# Nanobody design against a GIY-YIG domain-containing protein

The target is a GIY-YIG domain-containing protein from the Parcubacteria group.

Target sequence: MIARKTKRYWVYILESLKDHRTYVGYTKDLEVRLTKHNSGQVKSTKHRRPLIILYKEMFQTKGEAKEKELWWKSRGGRQELKKLFY

Starting nanobody, numbered sequentially like the target: QVQLQESGGGLVQAGGSLRLSCAASEHIPNIYRVGWFRQAPGKEREFVAAIRVINDYIYYADSVKGRFTISRDNAKRTQYLQMSSLKPEDTAVYYCAAVFIVDTERVTRFIIYWGQGTQVTVSS

Predicted structure:
């Protein structure tokens, strides 16, 4: 059922140390993606640097990762963020 | 295992002050956030104030900003909520909470400990 040869899909949440708000994203390479955020290569966060990881979760499929990303962006996910990160 | 115990609640006149304390029964490694929530009868529990531990950033709900001050004393494993200019609308059970991180290579997990609550009643 679970494939041994893995592709890795990450859902992550960053916190801006400048504005103290979050950013939800997904990526296949978390380390590379965080570097792009903090080097100013991501338009939506370049003026919000520096950013730190608050949350990460790895999935075996893109569909699972996209579903989790959408949940974090939903009303339910926003309420959970308030409990965990505010 | 970890237990949080609030104290310092009570009855106070409007305009008065109270200081709530919250002590942890043991050291909590990897604390991410400590904070206070409150719940009035018939209402949902709401956020009051928190400290993000890594950089000591402090958050307040708009309804208490300028009147309440959160702080902590690591040596005593205790956090405080100094409440000033109290209003009848501040009447609630106040809960302290601590959030800590278990971070693995594959997933971040957060665990929240809640205190038992302490009653604050503000009379006119």
């Amino acid at each position: 059922m679970i494939a041994r040869k893995t592709k890795r899909y990450w859902v992550y949440i960053l916190e801006s140390l400048k504005d103290h708000r979050t950013y939800v994203g997904y990526t296949k390479d978390l380390e590379v993606r965080l570097t792009k955020h903090n080097s100013g290569q991501v338009k939506s966060t370049k003026h919000r640097r520096p950013l730190i990881i608050l949350y990460k979760e790895m999935f075996q499929t893109k569909g699972e990762a996209k579903e989790k990303e959408l949940w974090w962006k939903s009303r339910g996910g926003r309420q959970e963020l308030k409990k965990l990160f505010y | 295992q970890v237990q949080l115990q609030e104290s310092g609640g009570g009855l106070v006149q409007a305009g008065g002050s109270l200081r709530l304390s919250c002590a942890a029964s043991e050291h909590i490694p990897n604390i991410y956030r400590v904070g206070w929530f409150r719940q009035a009868p018939g209402k949902e529990r709401e956020f009051v104030a928190a400290i993000r531990v890594i950089n000591d950033y402090i958050y307040y709900a708009d309804s208490v900003k300028g009147r309440f001050t959160i702080s902590r004393d690591n040596a005593k494993r205790t956090q405080y909520l100094q409440m000033s200019s109290l209003k009848p609308e501040d009447t609630a059970v106040y809960y302290c909470a601590a959030v800590f991180i278990v971070d693995t290579e594959r997933v971040t997990r957060f665990i929240i400990y809640w205190g038992q609550g302490t009653q604050v009643t503000v009379s006119s």

All structures here are predicted, and every binding outcome is computed from them rather than measured.

1. The first mutant combines Ile31→Val in the binder's CDR1 with Val99→Arg and Ile101→Leu in CDR3. Neither isoleucine has a lasting target contact, while Val99 grazes the target's Lys83 and Leu84. With these substitutions, the binder is expected to bind more tightly, and all three are carried forward. Arg99 lies against the target's Leu84 and hydrogen bonds to the backbone of Leu84 and Tyr86. Leu101 meets the target's Leu54, and Val31 makes no steady contact. Elsewhere, binder Phe37 gains contact with target Tyr86, while binder Asp103 loses its salt bridge to target Lys56. Arginine's long reach plausibly helps, but no substitution is tested alone.

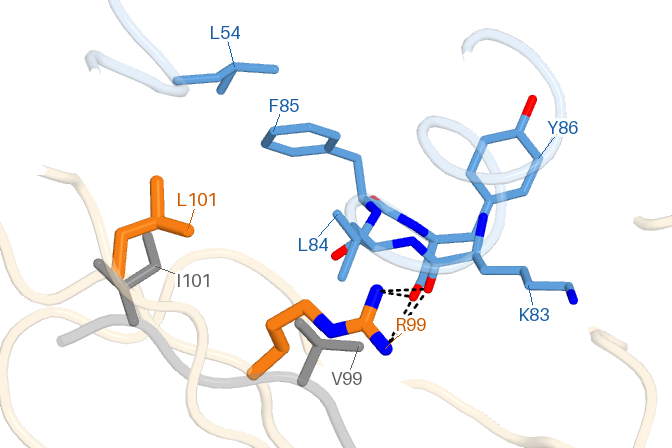
Val99→Arg and Ile101→Leu near target Leu54 and Lys83 to Tyr86, with old side chains gray, new ones orange and target residues blue. These views use one predicted model apiece and draw its polar contacts as dashes; some don't hold up in repeat predictions, and the text doesn't count them.

2. Arg52→Leu changes a CDR2 residue that forms a salt bridge with the target's Glu15, hydrogen bonds to His20 and rests against Leu17. Judged against the best design so far, it confers greatly diminished predicted binding. The mutant cannot be placed reliably on the target. Leucine has neither a charge nor a side-chain hydrogen-bond donor, so losing both polar links is the likely cause.

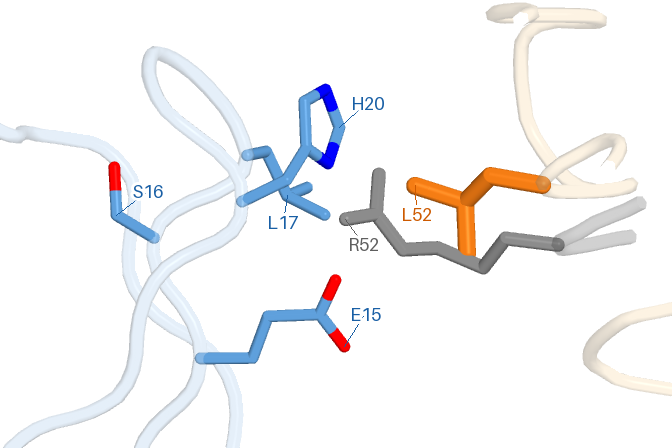
Arg52→Leu beside target Glu15, Ser16, Leu17 and His20.

3. Asp103→Ser and Phe110→Tyr both fall in CDR3. Asp103 leans on the target's Lys56, and Phe110 sits against its Tyr55, Leu84 and Phe85. The predicted result is a loss of binding relative to the best design so far. No dependable binding arrangement emerges. Serine removes a negative charge near a lysine, and tyrosine adds a hydroxyl that may not fit, so either could be responsible.

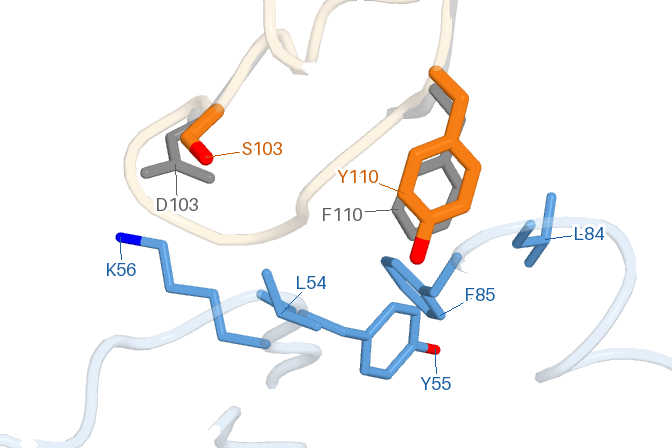
Phe110→Tyr and Asp103→Ser with target Leu54, Tyr55, Lys56, Leu84 and Phe85.

4. This mutant carries Arg99→Lys, Leu101→Phe and Arg106→Gln in CDR3. Arg99 bonds to the target's backbone at Leu84 and Tyr86, Leu101 touches target Leu54, and Arg106 lies along target Met58, sharing a backbone hydrogen bond. The mutant is modelled to bind more loosely, and its position on the target is uncertain. Lysine offers fewer hydrogen-bonding options than arginine and phenylalanine needs more room than leucine, but the cause remains unresolved.

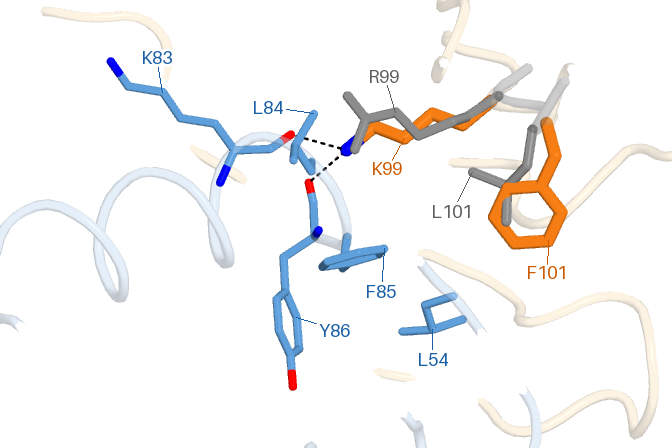
Arg99→Lys and Leu101→Phe near target Leu54 and Lys83 to Tyr86.

5. Phe110→His alters only the CDR3 ring that contacts the target's Tyr55, Leu84 and Phe85. With it, the binder is expected to bind much more tightly, and this becomes the best design so far. His110 keeps the Leu84 contact, settles against target Leu54 and hydrogen bonds to that residue's backbone. Binder Tyr32 and Ile54 also gain contacts with target Glu15 and Leu17, respectively. Histidine probably suits this spot because its compact ring can both cover nonpolar surface and satisfy a backbone polar group.

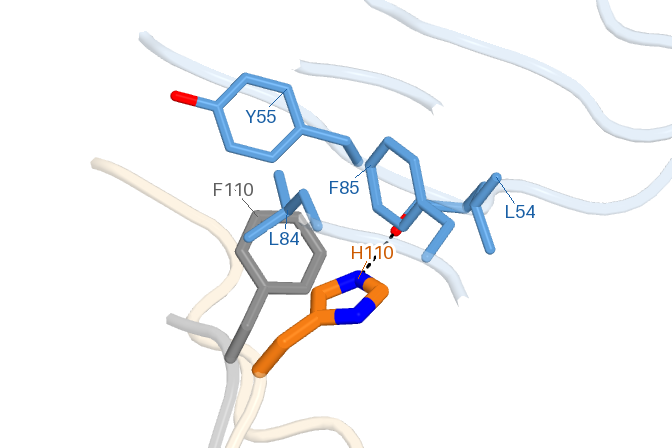
Phe110→His among target Leu54, Tyr55, Leu84 and Phe85.

6. Arg52→Lys and Tyr59→Asn in CDR2 accompany Arg99→Glu in CDR3. On the target, Arg52 engages Glu15, Leu17 and His20, Tyr59 bonds to Glu15 and touches Tyr86, and Arg99 holds the backbone of Leu84 and Tyr86. Against the best design so far, the combination confers sharply diminished predicted binding. Lys52 keeps only the Glu15 interactions, Asn59 merely brushes Tyr86, and Glu99 makes no hydrogen bonds to the target. Binder Arg33 also loses a salt bridge to Glu15. The damage may be shared, since both polar patches are thinned.

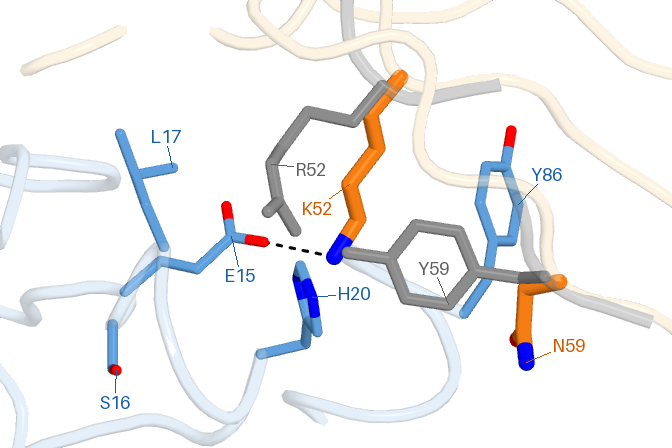
Arg52→Lys and Tyr59→Asn with target Glu15, Ser16, Leu17, His20 and Tyr86.

7. Ile28→Thr in CDR1 and Ile58→Pro in CDR2 replace residues with no persistent target contact. The predicted result is a gain in binding over the best design so far, and both are kept. Neither new residue engages the target, although binder Tyr57 gains a hydrogen bond to target His20. Proline restricts backbone motion and might steady its neighbor, but the contacts do not establish why this pair helps.

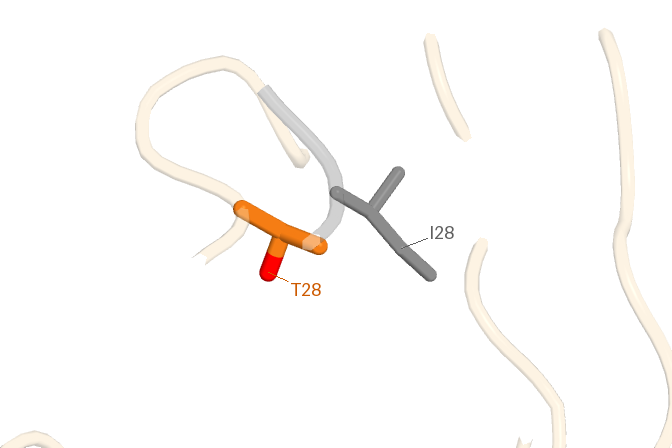
Ile28→Thr, with no target residue close enough to be drawn.

8. Arg99→Pro and Leu101→Thr come next, in CDR3. Arg99 now bonds to the backbone of target Lys83 and Tyr86 while lying against Leu84, and Leu101 only skims target Ile53 and Leu54. This mutant is predicted to bind far more loosely, and no convincing complex is found. Proline cannot donate arginine's hydrogen bonds and may distort the loop, though threonine could contribute too.

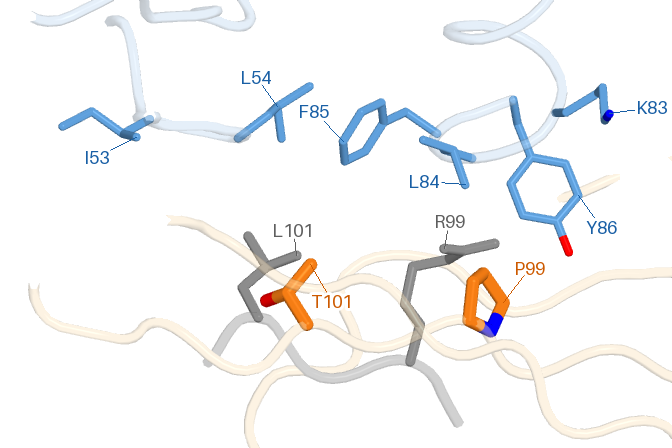
Arg99→Pro and Leu101→Thr near target Ile53, Leu54 and Lys83 to Tyr86.

9. Asn55→Arg in CDR2 is paired with Arg99→Lys. Asn55 lightly touches the target's Leu17, and Arg99 bonds to its backbone at Lys83 and Tyr86. With this pair, the binder is expected to bind less tightly. Yet Arg55 reaches target Leu17 and Pro50, and Lys99 bonds to the backbone of Lys83, Leu84 and Tyr86. The bond from binder Tyr57 to target His20 disappears, which may matter, but the new contacts themselves do not explain the decline.

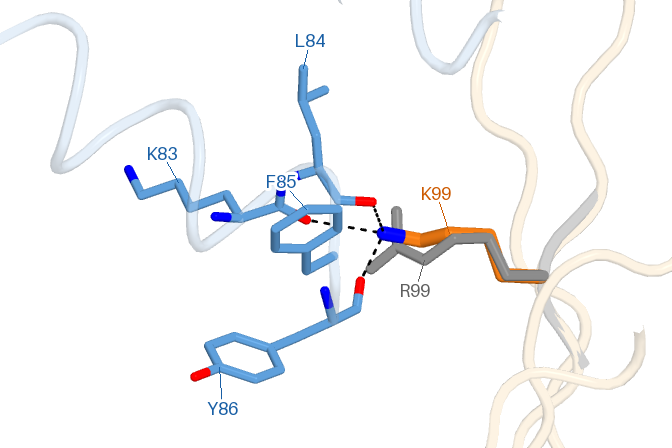
Arg99→Lys beside target Lys83, Leu84, Phe85 and Tyr86.

10. Tyr57→His changes a CDR2 residue that touches and hydrogen bonds to target His20, while Arg106→Gly changes the CDR3 partner of target Met58. Compared with the best design so far, they confer much weaker predicted binding. His57 preserves both interactions, and Gly106 keeps the backbone bond but no longer covers Met58. Binder Tyr32 loses some contact with target Glu15, although Asp103 regains its salt bridge. Lost coverage and glycine's flexibility are plausible causes, but His57 cannot be cleared.

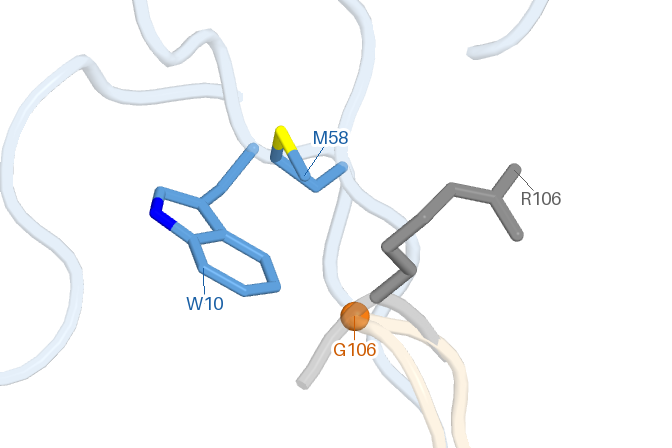
Arg106→Gly near target Trp10 and Met58.

11. Tyr57→Gly, Arg99→Phe and Arg106→Tyr alter the binder's contacts with target His20, the Lys83 to Tyr86 segment and Met58, respectively. The prediction is a large loss of binding relative to the best design so far. The mutant has no trustworthy placement. Gly57 and Phe99 cannot make their predecessors' side-chain hydrogen bonds, which probably contributes, and the effect of Tyr106 cannot be separated.

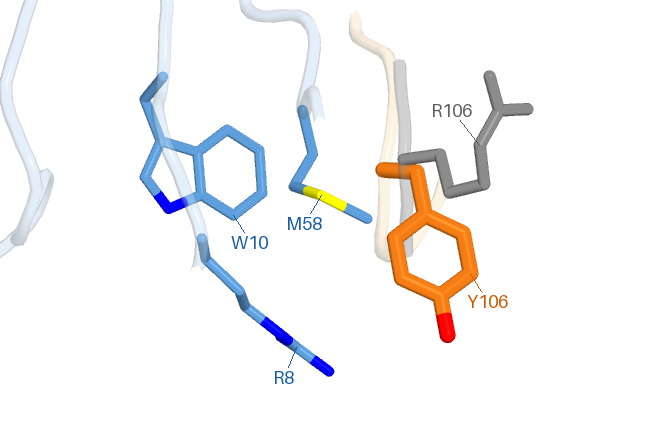
Arg106→Tyr with target Arg8, Trp10 and Met58.

12. Tyr57→Thr and His110→Gly replace two rings, one bonded to target His20 and the other lying against target Leu54 and Leu84. The mutant is computed to bind much more loosely, with no well-defined docking position. Threonine may be too short to reach His20, and glycine gives up both histidine's nonpolar contact and its bond to the Leu54 backbone.

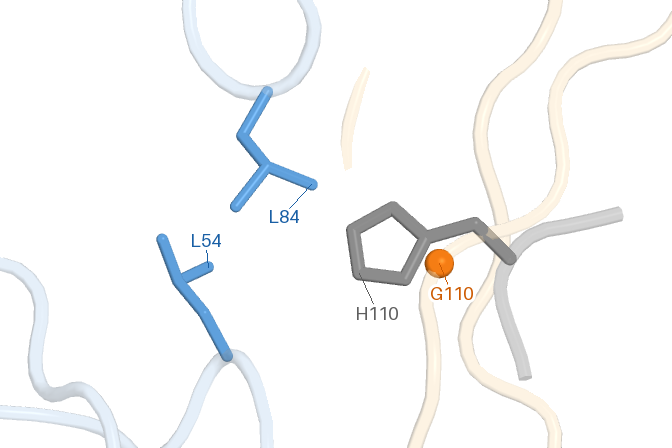
His110→Gly beside target Leu54 and Leu84.

13. Val107→Ala and His110→Leu both lie in CDR3. Val107 contacts the target's Tyr55 and Glu57, and His110 its Leu54 and Leu84. With these substitutions, the binder is expected to bind far less tightly. Ala107 retains only Glu57, while Leu110 touches Leu84 and Phe85 but loses Leu54 and the hydrogen bond. Binder Phe37 also parts from target Tyr86. As with phenylalanine, nonpolar contact alone seems insufficient at position 110, although the smaller Ala107 may share the blame.

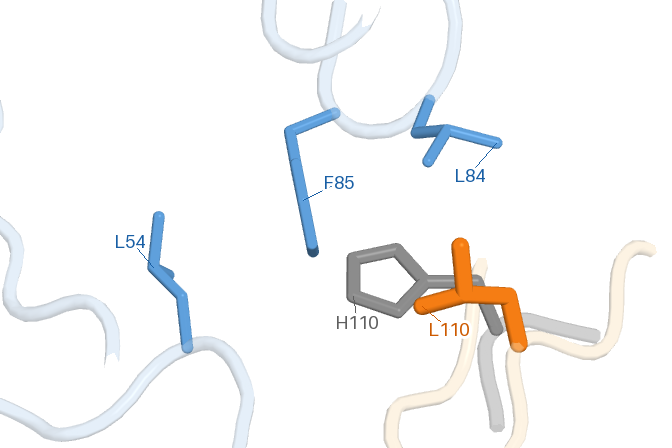
His110→Leu with target Leu54, Leu84 and Phe85.

14. Ile54→Arg in the binder's CDR2 joins Leu101→Ile and Arg106→Thr in CDR3. Ile54 rests on target Leu17, Leu101 grazes target Ile53 and Leu54, and Arg106 pairs with target Met58. Judged against the best design so far, the trio confers diminished predicted binding. All three new residues keep those contacts, so the explanation is unclear. The visible loss is the hydrogen bond between binder Tyr57 and target His20.

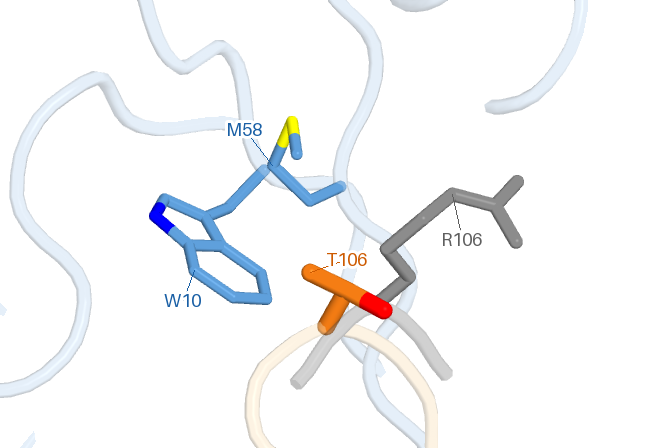
Arg106→Thr near target Trp10 and Met58.

15. Arg52→Glu and Arg99→Leu replace the arginines that engage the target's Glu15 and His20 in one patch and its Lys83 and Tyr86 backbone in the other. Predicted binding falls far below that of the best design so far, and the complex cannot be modelled with certainty. Glu52 would likely be repelled by Glu15, and leucine's side chain cannot hydrogen bond.

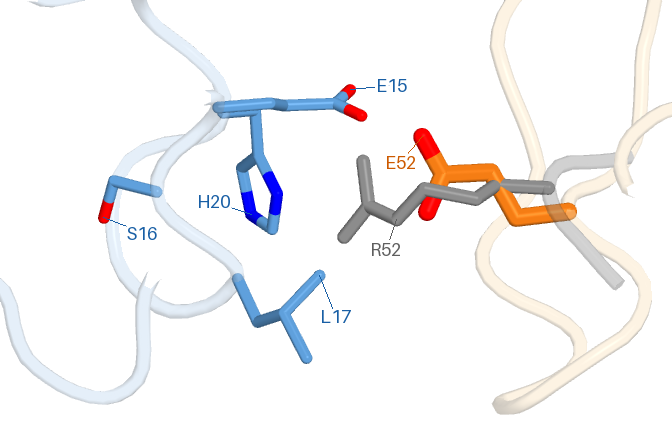
Arg52→Glu, laid onto the earlier design's pose, with target Glu15, Ser16, Leu17 and His20.

16. This mutant has Tyr59→Arg, Arg99→Gly and Asp103→Ser. On the target, Tyr59 bonds to Glu15, Arg99 bonds to the backbone of Lys83 and Tyr86, and Asp103 leans on Lys56. The mutant is predicted to bind far more loosely. Arg59 bonds to the His20 backbone instead of Glu15, Gly99 has no steady contact, and Ser103 hardly reaches Lys56. One new bond apparently cannot offset losses at three sites.

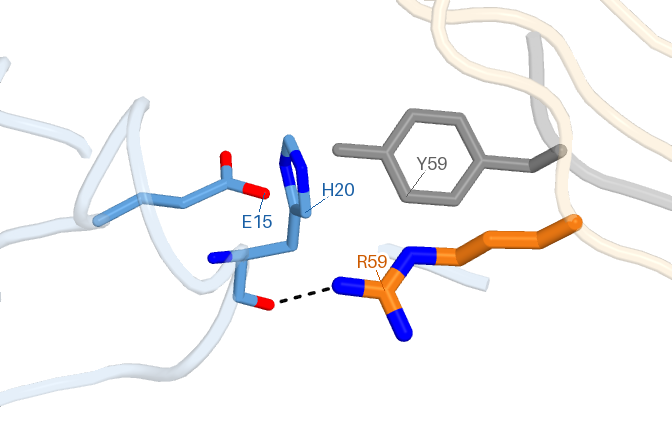
Tyr59→Arg beside target Glu15 and His20.

The best design overall is mutant 7, which carries Ile28→Thr, Ile31→Val, Ile58→Pro, Val99→Arg, Ile101→Leu and Phe110→His. It is predicted to bind far better than the starting nanobody, with moderate confidence in the modelled interface.

Final sequence: QVQLQESGGGLVQAGGSLRLSCAASEHTPNVYRVGWFRQAPGKEREFVAAIRVINDYPYYADSVKGRFTISRDNAKRTQYLQMSSLKPEDTAVYYCAARFLVDTERVTRHIIYWGQGTQVTVSS

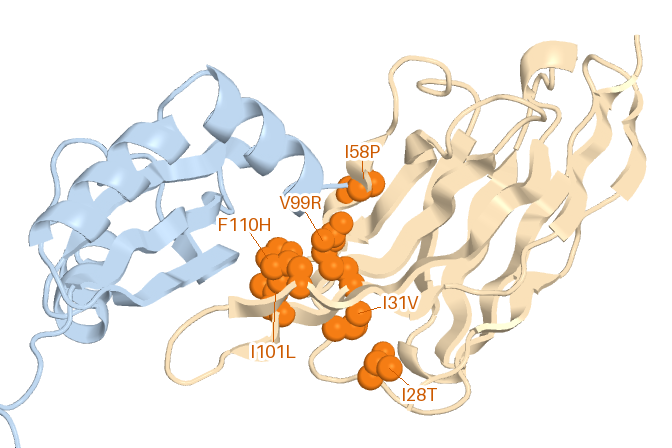
The whole final complex, with the target pale blue, the binder pale orange and side chains that differ from the start as orange spheres.

The predictions favor a binder that holds three parts of this target. Around target Glu15, Leu17 and His20, they favor positive charge and hydrogen-bond donors, supplied by binder Arg52 with Tyr32, Arg33, Tyr57 and Tyr59. Along the target strand from Leu54 to Met58, they favor backbone pairing through binder Arg106 and Thr108, nonpolar cover from Val107, and a compact, hydrogen-bonding histidine at position 110. At target Lys83 to Tyr86, they favor a long donor such as binder Arg99, with framework Phe37 and Phe47 against Tyr86.

The evidence is clearest for Arg52 and His110, since only those positions are changed alone. The predictions argue against leucine or an acid at binder position 52 and a purely nonpolar residue at 110. More tentatively, they argue against replacing Arg99 or shrinking the side chains at 57, 59, 103, 106 and 107.